# Editing a nanobody against U24-ctenitoxin-Pn1a

The target is the spider protein U24-ctenitoxin-Pn1a, or possibly one domain of it: MVPNCDANGDYMPMQCYQGSNMCSCYDKSGNPITQPSTTLKSCKCLVERHEVESRNLIGSYIPQCEEDGTYQKSQCVGSIGVCFCVNPMTGEKKGDVTRGGVNC

The starting binder is a nanobody (VHH) of 113 residues: DVQLQASGGGSVQAGGSLRLSCVASQNISPNAPMGWYRQVPGSQRERVALITSVVTEYAGSVEGRFTISRDNAKNSIYLQMNNLKPEDSAVYYCRADLTQVYWGQGTQVTVSS

Modelled complex:
């Protein structure tokens, strides 16, 4: 597997094996953060979650991701009990924050 | 060890405004929740405003009147308090939720009628 890198020499988040649709998500230093998968659509949520979790902050927002690496449509901040909707591909917040649950 | 310095308290007539500032002694991750709490003698501290990386939240008694904001470049949060009422009088504390909880020293806000 030949790594794909950006102009700064950092690993692109999604790396795929030649001759297959098998991909994994990587951090900027080239460490894999997921197992190889054929169903991966994006690494954006998974990379963000990995970065936030590594900080071990009390009560921080931790993105909730689908198995394919996209954002779950609803996101919650469990420490304060609020939720909101997002664009599954970008994670951008849509609409207002609600207490409790949200239907997206 | 992180130090939080709160300032901006004082005395003001009802209907007036104050702006509180809280400066951290070192860089604080944008993901770290931060907030303002207040306390009157004989009561528990109550959360007034909270800012996280994705949302802000306010106590119902201050919603529409108070605004929390964050300037990551200055390692600071602020509380803009408008249309102050005598019941807003309290000691105000800033808080940062890092790997452990840090509190700033209180700053007194006194609102006279």
């Amino acid at each position: 597997m030949v790594p794909n890198c950006d102009a700064n020499g950092d690993y692109m988040p999604m790396q795929c094996y030649q001759g297959s649709n098998m991909c994994s998500c990587y951090d900027k230093s080239g460490n894999p953060i997921t197992q190889p998968s054929t169903t991966l659509k994006s690494c954006k949520c998974l990379v963000e979650r990995h970065e936030v979790e590594s900080r071990n902050l009390i009560g921080s927002y931790i993105p909730q991701c689908e198995e394919d690496g996209t954002y779950q449509k609803s996101q919650c901040v469990g420490s304060i009990g609020v939720c909101f909707c997002v664009n599954p591909m970008t994670g951008e917040k849509k609409g207002d924050v609600t207490r409790g649950g949200v239907n997206c | 060890d992180v130090q939080l310095q709160a300032s901006g308290g004082g005395s003001v007539q009802a209907g007036g405004s104050l702006r509180l500032s809280c400066v951290a002694s070192q860089n604080i991750s944008p993901n770290a929740p931060m907030g303002w709490y207040r306390q009157v003698p004989g009561s528990q501290r109550e959360r007034v405003a909270l800012i996280t990386s994705v949302v802000t939240e306010y106590a119902g008694s201050v919603e529409g009147r108070f605004t929390i904001s964050r300037d990551n470049a200055k390692n600071s949060i602020y509380l803009q308090m408008n249309n102050l009422k005598p019941e807003d009088s309290a000691v105000y504390y800033c808080r940062a939720d890092l790997t452990q909880v840090y509190w700033g020293q209180g700053t007194q806000v006194t609102v006279s009628s």

Numbering runs sequentially along each chain, with no antibody scheme. The structures and binding effects here, however plausible, are computed and have not been measured.

The site spans a helix bearing target E48 and V52, a loop from R55 to P63, and strands and loops around V77, I80, F84 and V97.

In the starting binder's CDR1, N31 hydrogen-bonds to target R55, and P33 rests on target G59 and S60. In CDR2, L50 lies against target I80, V54 against Y61 and F84, and V55 against F84 and V97, while E57 forms a salt bridge with target R99. In CDR3, D97 and L98 meet target I58.

Each candidate is made from, and compared with, the best design so far, called the reference.

## L98->P

Is L98->P predicted to favour or disfavour binding? It strongly disfavours it. In the reference, this CDR3 leucine makes a backbone hydrogen bond with target I58; the candidate has no reliable placement on the target. Proline lacks an amide hydrogen and restricts the backbone, either of which could upset that pairing.

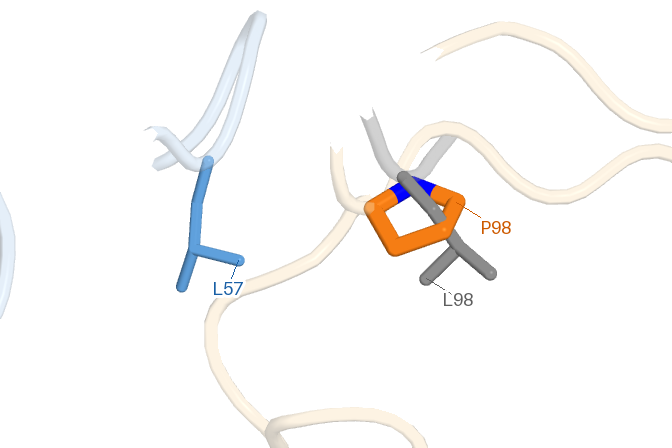
L98->P near target L57, with the old side chain gray, the new one orange and target residues blue. The close-ups each come from a single predicted structure, whose polar contacts are dashed; the text goes by what most predictions agree on, which may be fewer bonds.

## S53->Y/V54->T

Does S53->Y/V54->T leave predicted binding better or worse? Far worse. In CDR2, S53 only grazes target Y61, while V54 sits against target Y61 and F84. The candidate finds no convincing fit. Tyrosine may crowd the site, or threonine's hydroxyl may suit the aromatic patch poorly; the pair cannot tell us which.

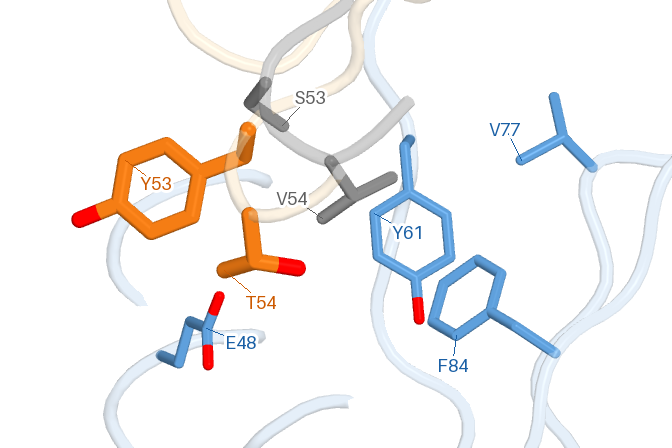
S53->Y/V54->T with target E48, Y61, V77 and F84.

## T52->A

Is T52->A a predicted improvement over the reference? No, it is a large step backward. This CDR2 threonine only brushes target I80, yet with alanine the complex becomes uncertain. So light a contact hardly explains the loss, though the branched side chain may fill space or support the loop.

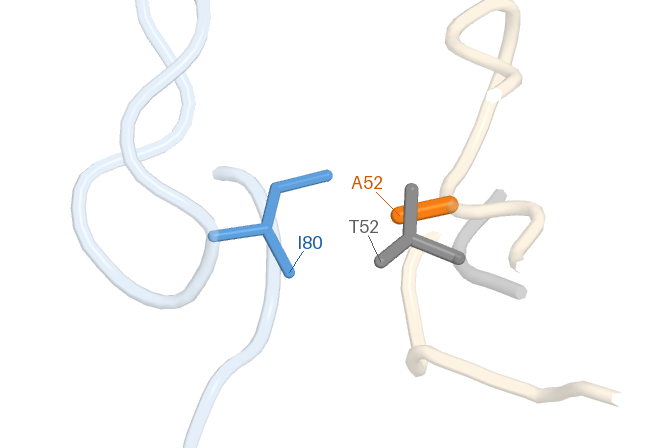
T52->A beside target I80.

## P30->K

Does P30->K favour or disfavour binding in the prediction? It favours binding, and the candidate becomes the reference. Neither proline nor lysine at this CDR1 position keeps a lasting contact with the target, so the contacts offer no explanation. Removing proline might let the loop settle differently.

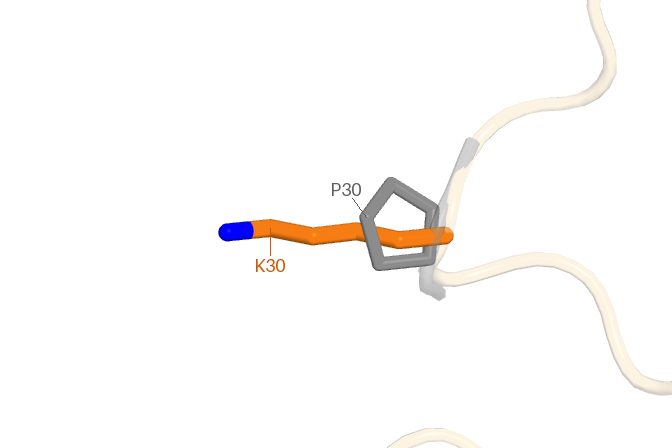
P30->K, with no target residue close enough to be drawn.

## V55->M/E57->K

Is binding expected to be better or worse with V55->M/E57->K? Much worse. In the reference's CDR2, V55 nestles against target F84 and V97, and E57 pairs with target R99. The candidate cannot be placed with confidence. Lysine would bring like charges together and methionine may be too long, but neither edit is tested alone.

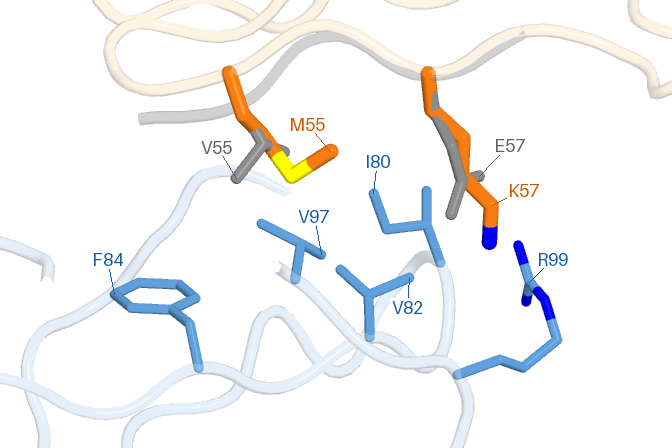
V55->M/E57->K laid onto the earlier design's pose, with target I80, V82, F84, V97 and R99.

## V54->I

Does V54->I improve on the reference's predicted binding? No, it is about on par, and the reference keeps valine. Isoleucine covers the same target residues from CDR2, Y61 and F84, and neighbouring binder V55 picks up target K93. There seems to be room for an extra carbon, but no clear reward.

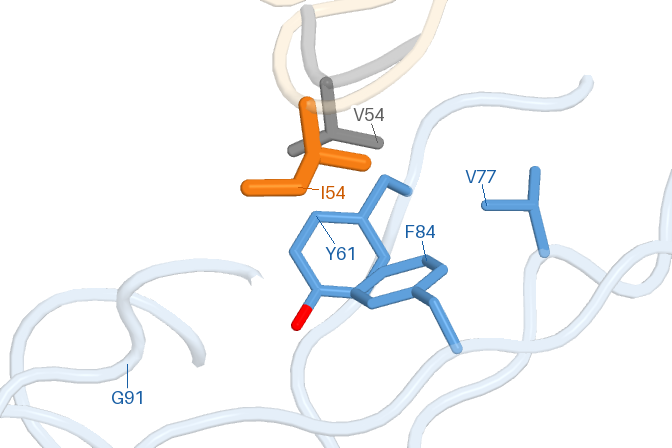
V54->I with target Y61, V77, F84 and G91.

## V54->F

Should V54->F favour or disfavour binding? It is predicted to disfavour it heavily. Valine's contacts with target Y61 and F84 give way to an uncertain arrangement. Since isoleucine is tolerated at this CDR2 position, the likely trouble is the size and rigid shape of the ring.

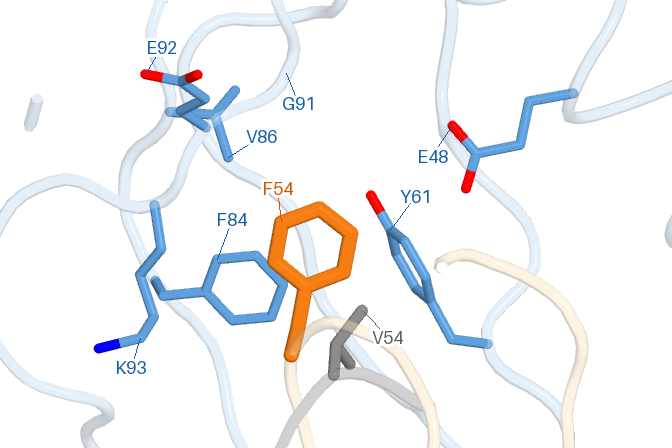
V54->F among target residues including Y61, F84, V86 and K93.

## L98->W

Does L98->W make modelled binding better or worse? Far worse. Tryptophan could in principle keep the CDR3 backbone bond to target I58, yet no dependable complex emerges. Its bulk may keep the two backbones apart. Proline also fares badly here, suggesting that both backbone and side chain must fit.

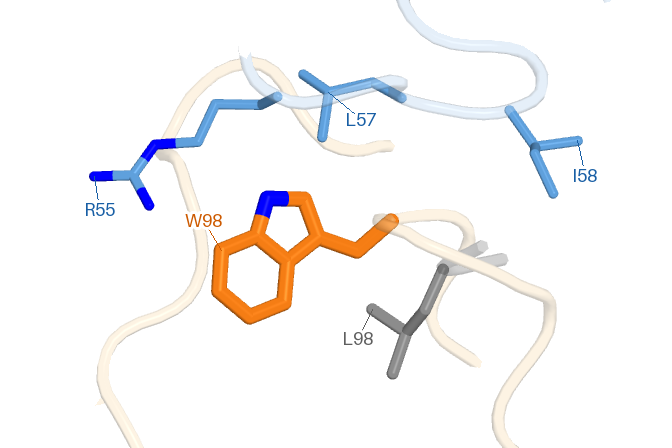
L98->W with target R55, L57 and I58.

## T99->Y

Is the T99->Y candidate expected to be an improvement? No, it is a step backward. In CDR3, T99 skims target R55, N56, L57 and I58; with tyrosine, the binder's position is unresolved. A broad ring may be hard to accommodate along this loop.

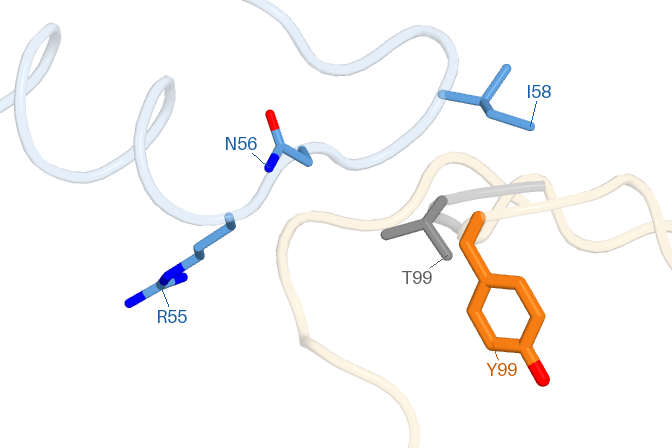
T99->Y with target R55, N56 and I58.

## A32->M

Is A32->M computed to favour or disfavour binding? It disfavours binding by a wide margin. This CDR1 alanine makes only glancing contact with target L57, and methionine leaves no trustworthy fit. Lying between binder N31 and P33, which both engage the target, the position may have little room to spare.

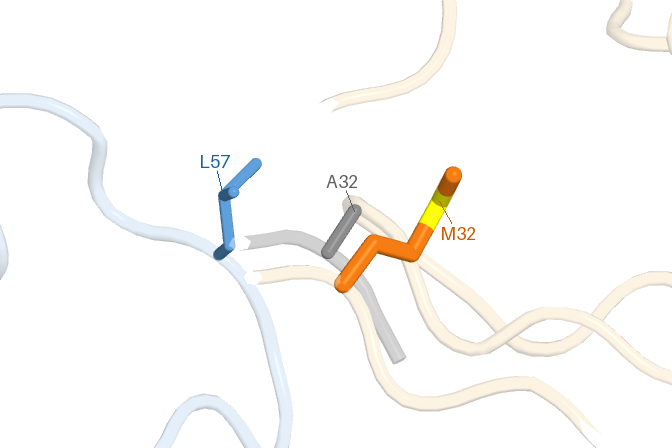
A32->M beside target L57.

## T52->I

Does T52->I leave the binder better or worse in predicted binding? Better, and this candidate is the new reference. Where threonine brushes target I80, isoleucine reaches from CDR2 to target Y61, V77 and I80. A larger nonpolar side chain plausibly fills this hydrophobic hollow, which also fits the poor showing of alanine.

Other contacts shift too. Binder S29 now meets target R55, and binder N31 hydrogen-bonds to target E48 and rests on V52. Binder V54 loses target Y61, and binder D97 loses target I58.

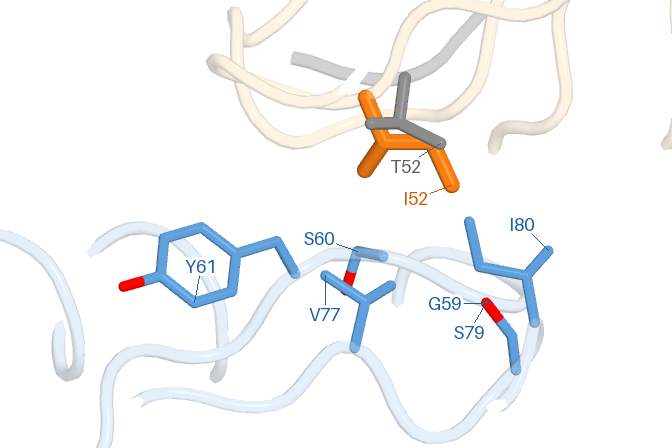
T52->I among target residues including Y61, V77 and I80.

## S53->D/L98->D

Is S53->D/L98->D an improvement in the prediction? No, it falls behind. In CDR2, D53 still lies against target Y61, as serine does, but brings a negative charge near target E48. In CDR3, D98 keeps the backbone bond with target I58 but gives up leucine's contact with target L57. Binder S29 also loses target R55, and binder V54 loses target F84. Repulsion and reduced hydrophobic contact could both contribute.

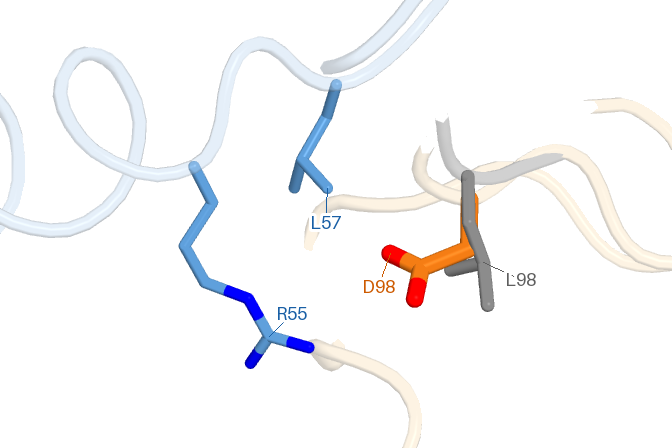
L98->D with target R55 and L57.

## N31->I

Does the prediction have N31->I favouring or disfavouring binding? Disfavouring it, and strongly. In the reference, this CDR1 asparagine hydrogen-bonds to target E48 and to the backbone of target Y61, pairs its own backbone with that of Y61, and lies against target V52 and Y61. With isoleucine, no credible arrangement remains. A hydrocarbon side chain cannot replace the amide's hydrogen bonds, which probably explains the loss.

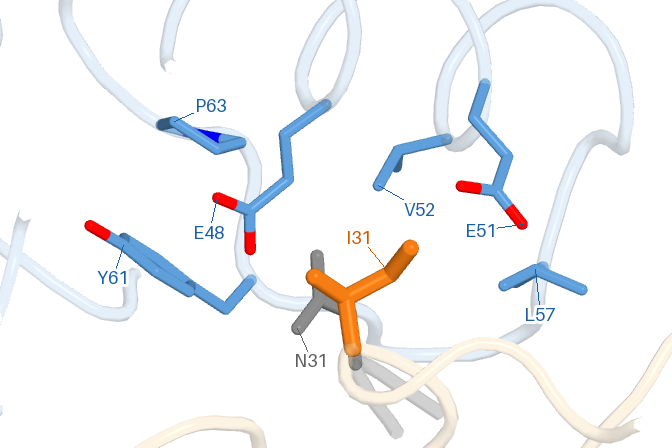
N31->I among target residues including E48, V52, Y61 and P63.

## S29->P/E57->L

Is predicted binding better or worse after S29->P/E57->L? Better, so both edits pass into the reference. In CDR1, P29 keeps serine's contact with target R55 and adds target L57. In CDR2, the new leucine trades the salt bridge with target R99 for contact with target I80. That bridge is evidently dispensable in this setting. Both edits add nonpolar contact, and neither can be credited alone.

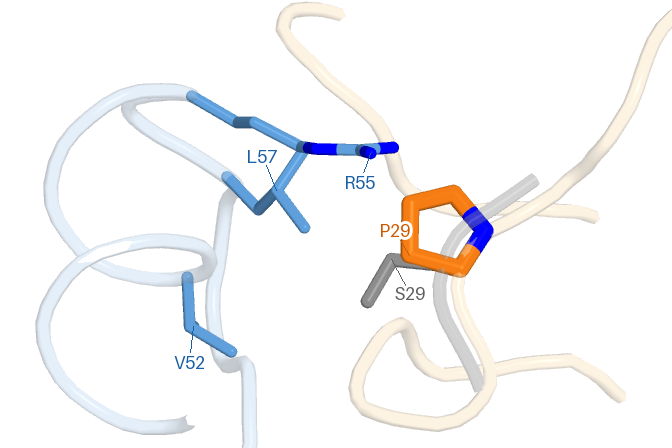
S29->P with target V52, R55 and L57.

## N31->L/V55->P

Is N31->L/V55->P computed to improve on the reference? No, it is a major setback. The reference has CDR1 N31 bonded to target E48 and Y61, and CDR2 V55 against target F84 and V97; the candidate has no settled position. Leucine, like isoleucine, lacks the side-chain amide, though proline could also distort CDR2.

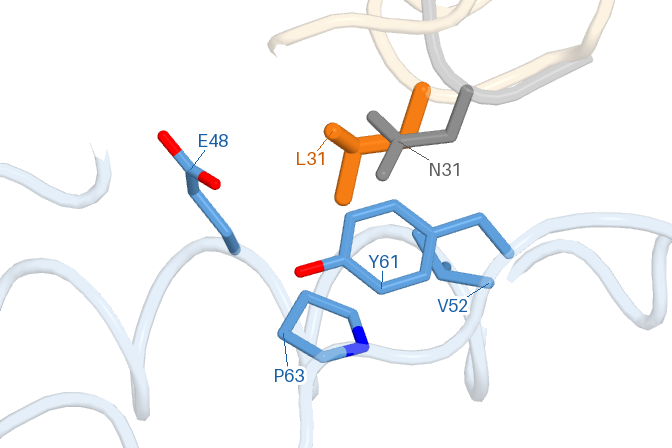
N31->L with target E48, V52, Y61 and P63.

## T99->E/V101->P

Is T99->E/V101->P expected to favour or disfavour binding? It favours binding, and both CDR3 edits are carried forward. Glutamate turns threonine's light touch on the target loop into a salt bridge with target R55. P101, like valine, only grazes target I58. Binder D97 regains target I58, while binder P29 loses target R55. The charge pair is an appealing explanation, but proline may also help by stiffening the loop.

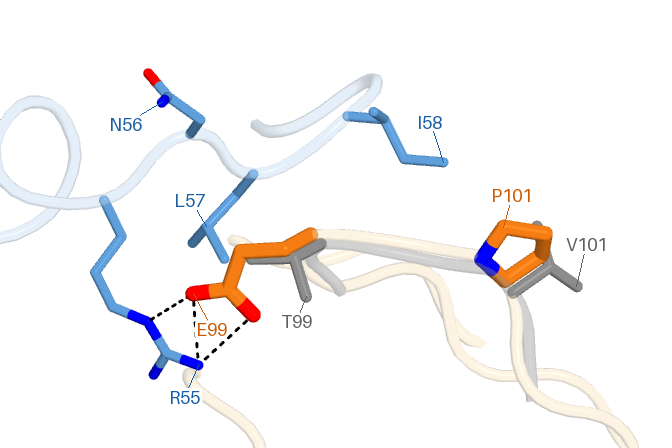
T99->E/V101->P with target R55, N56, L57 and I58.

## A32->V/P33->V

Does A32->V/P33->V leave computed binding better or worse? Much worse. In CDR1, A32 brushes target S60, whereas V32 presses on target L57. P33 sits snugly on target G59 and S60, whereas V33 only skims target G59 and S79.

Binder N31 and S53 stop packing against target Y61, binder V54 loses target F84, and binder R47 comes near the like-charged target R99. Binder P29 gains target R55 and binder L57 gains target V82, apparently without compensating. The pair seems to shift how the whole binder sits.

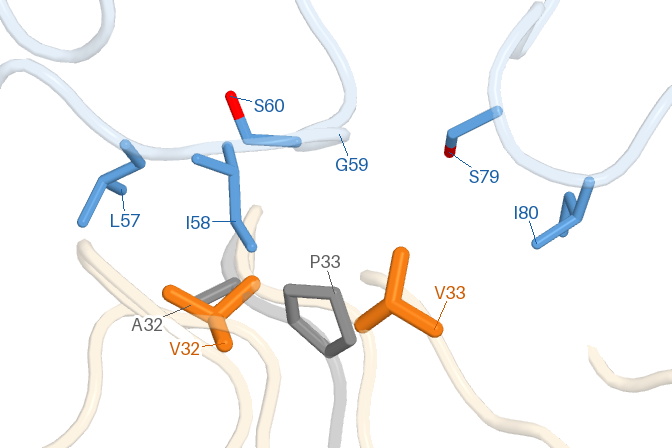
A32->V/P33->V among target residues including L57, G59, S60 and S79.

## I52->V/E99->T

Is I52->V/E99->T a predicted improvement? No, it loses ground. In CDR2, the shorter valine keeps target Y61 but no longer reaches target V77 and I80. In CDR3, threonine gives up the salt bridge with target R55 and just skims that loop. Binder P29 recovers its contact with target R55. Either loss could account for the decline.

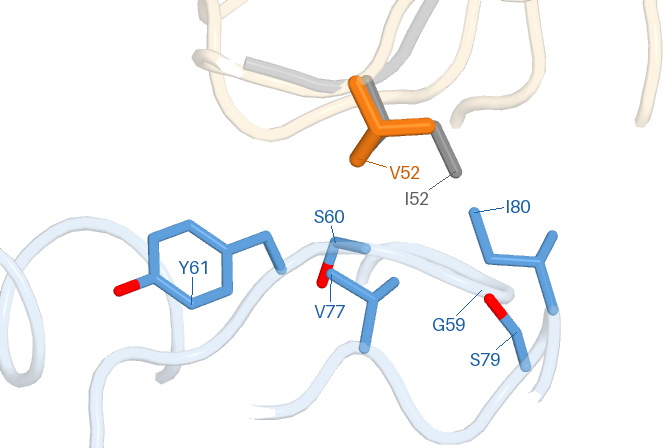
I52->V among target residues including Y61, V77 and I80.

## I52->R/L57->F

Is I52->R/L57->F predicted to favour or disfavour binding? It disfavours it sharply. In the reference's CDR2, I52 touches target Y61, V77 and I80, and binder L57 also leans on target I80. The candidate yields no reliable complex. Arginine would put a long, charged side chain in a hydrophobic hollow, and phenylalanine may add crowding; their effects are not separated.

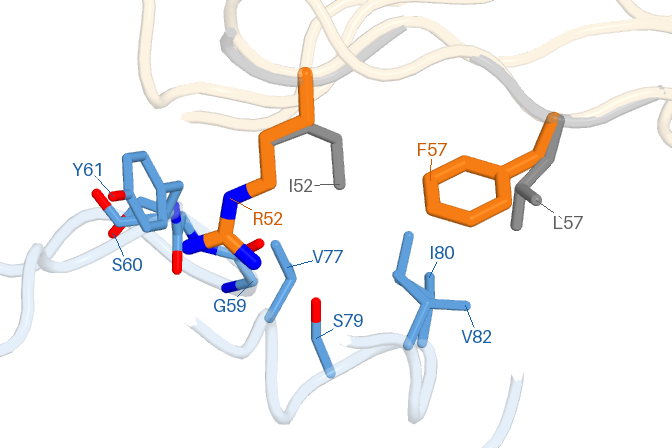
I52->R/L57->F laid onto the earlier design's pose, with target residues including Y61, V77, I80 and V82.

## The resulting design

The best design overall carries S29->P/P30->K/T52->I/E57->L/T99->E/V101->P. Its predicted binding is far better than that of the start, and its interface is modelled with confidence.

Its sequence is: DVQLQASGGGSVQAGGSLRLSCVASQNIPKNAPMGWYRQVPGSQRERVALIISVVTLYAGSVEGRFTISRDNAKNSIYLQMNNLKPEDSAVYYCRADLEQPYWGQGTQVTVSS

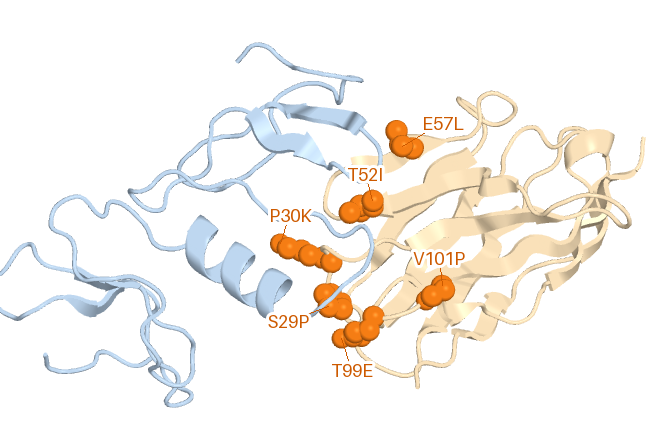
The whole final complex, with the target pale blue, the binder pale orange and side chains that differ from the start as orange spheres.

## What this target wants from a binder

In CDR1, the predictions favour asparagine at 31, hydrogen-bonded to target E48 and the Y61 backbone, followed by a small alanine at 32 and proline at 33 against target G59 and S60. Lysine is preferred to proline at 30, for reasons the contacts do not reveal.

In CDR2, they favour medium-sized aliphatic side chains. Isoleucine at 52 has the clearest support, meeting target Y61, V77 and I80. Binder L50 also covers target I80, S53 rests on target Y61, and V54 and V55 cover target F84, K93 and V97. Isoleucine does about as well at 54. Leucine at binder position 57, against target I80, is favoured together with proline at 29, against target L57.

In CDR3, they favour leucine at 98, lying on target L57 and pairing its backbone with target I58, which binder D97 also touches. Glutamate at 99, facing target R55, is favoured together with proline at 101.

The predictions argue against isoleucine at 31, methionine at 32, alanine at 52, proline at 98, and aromatic rings at 54, 98 or 99. On the weaker evidence of paired edits, they also discourage a charged side chain in the hollow at 52 and like charges near target E48 or R99.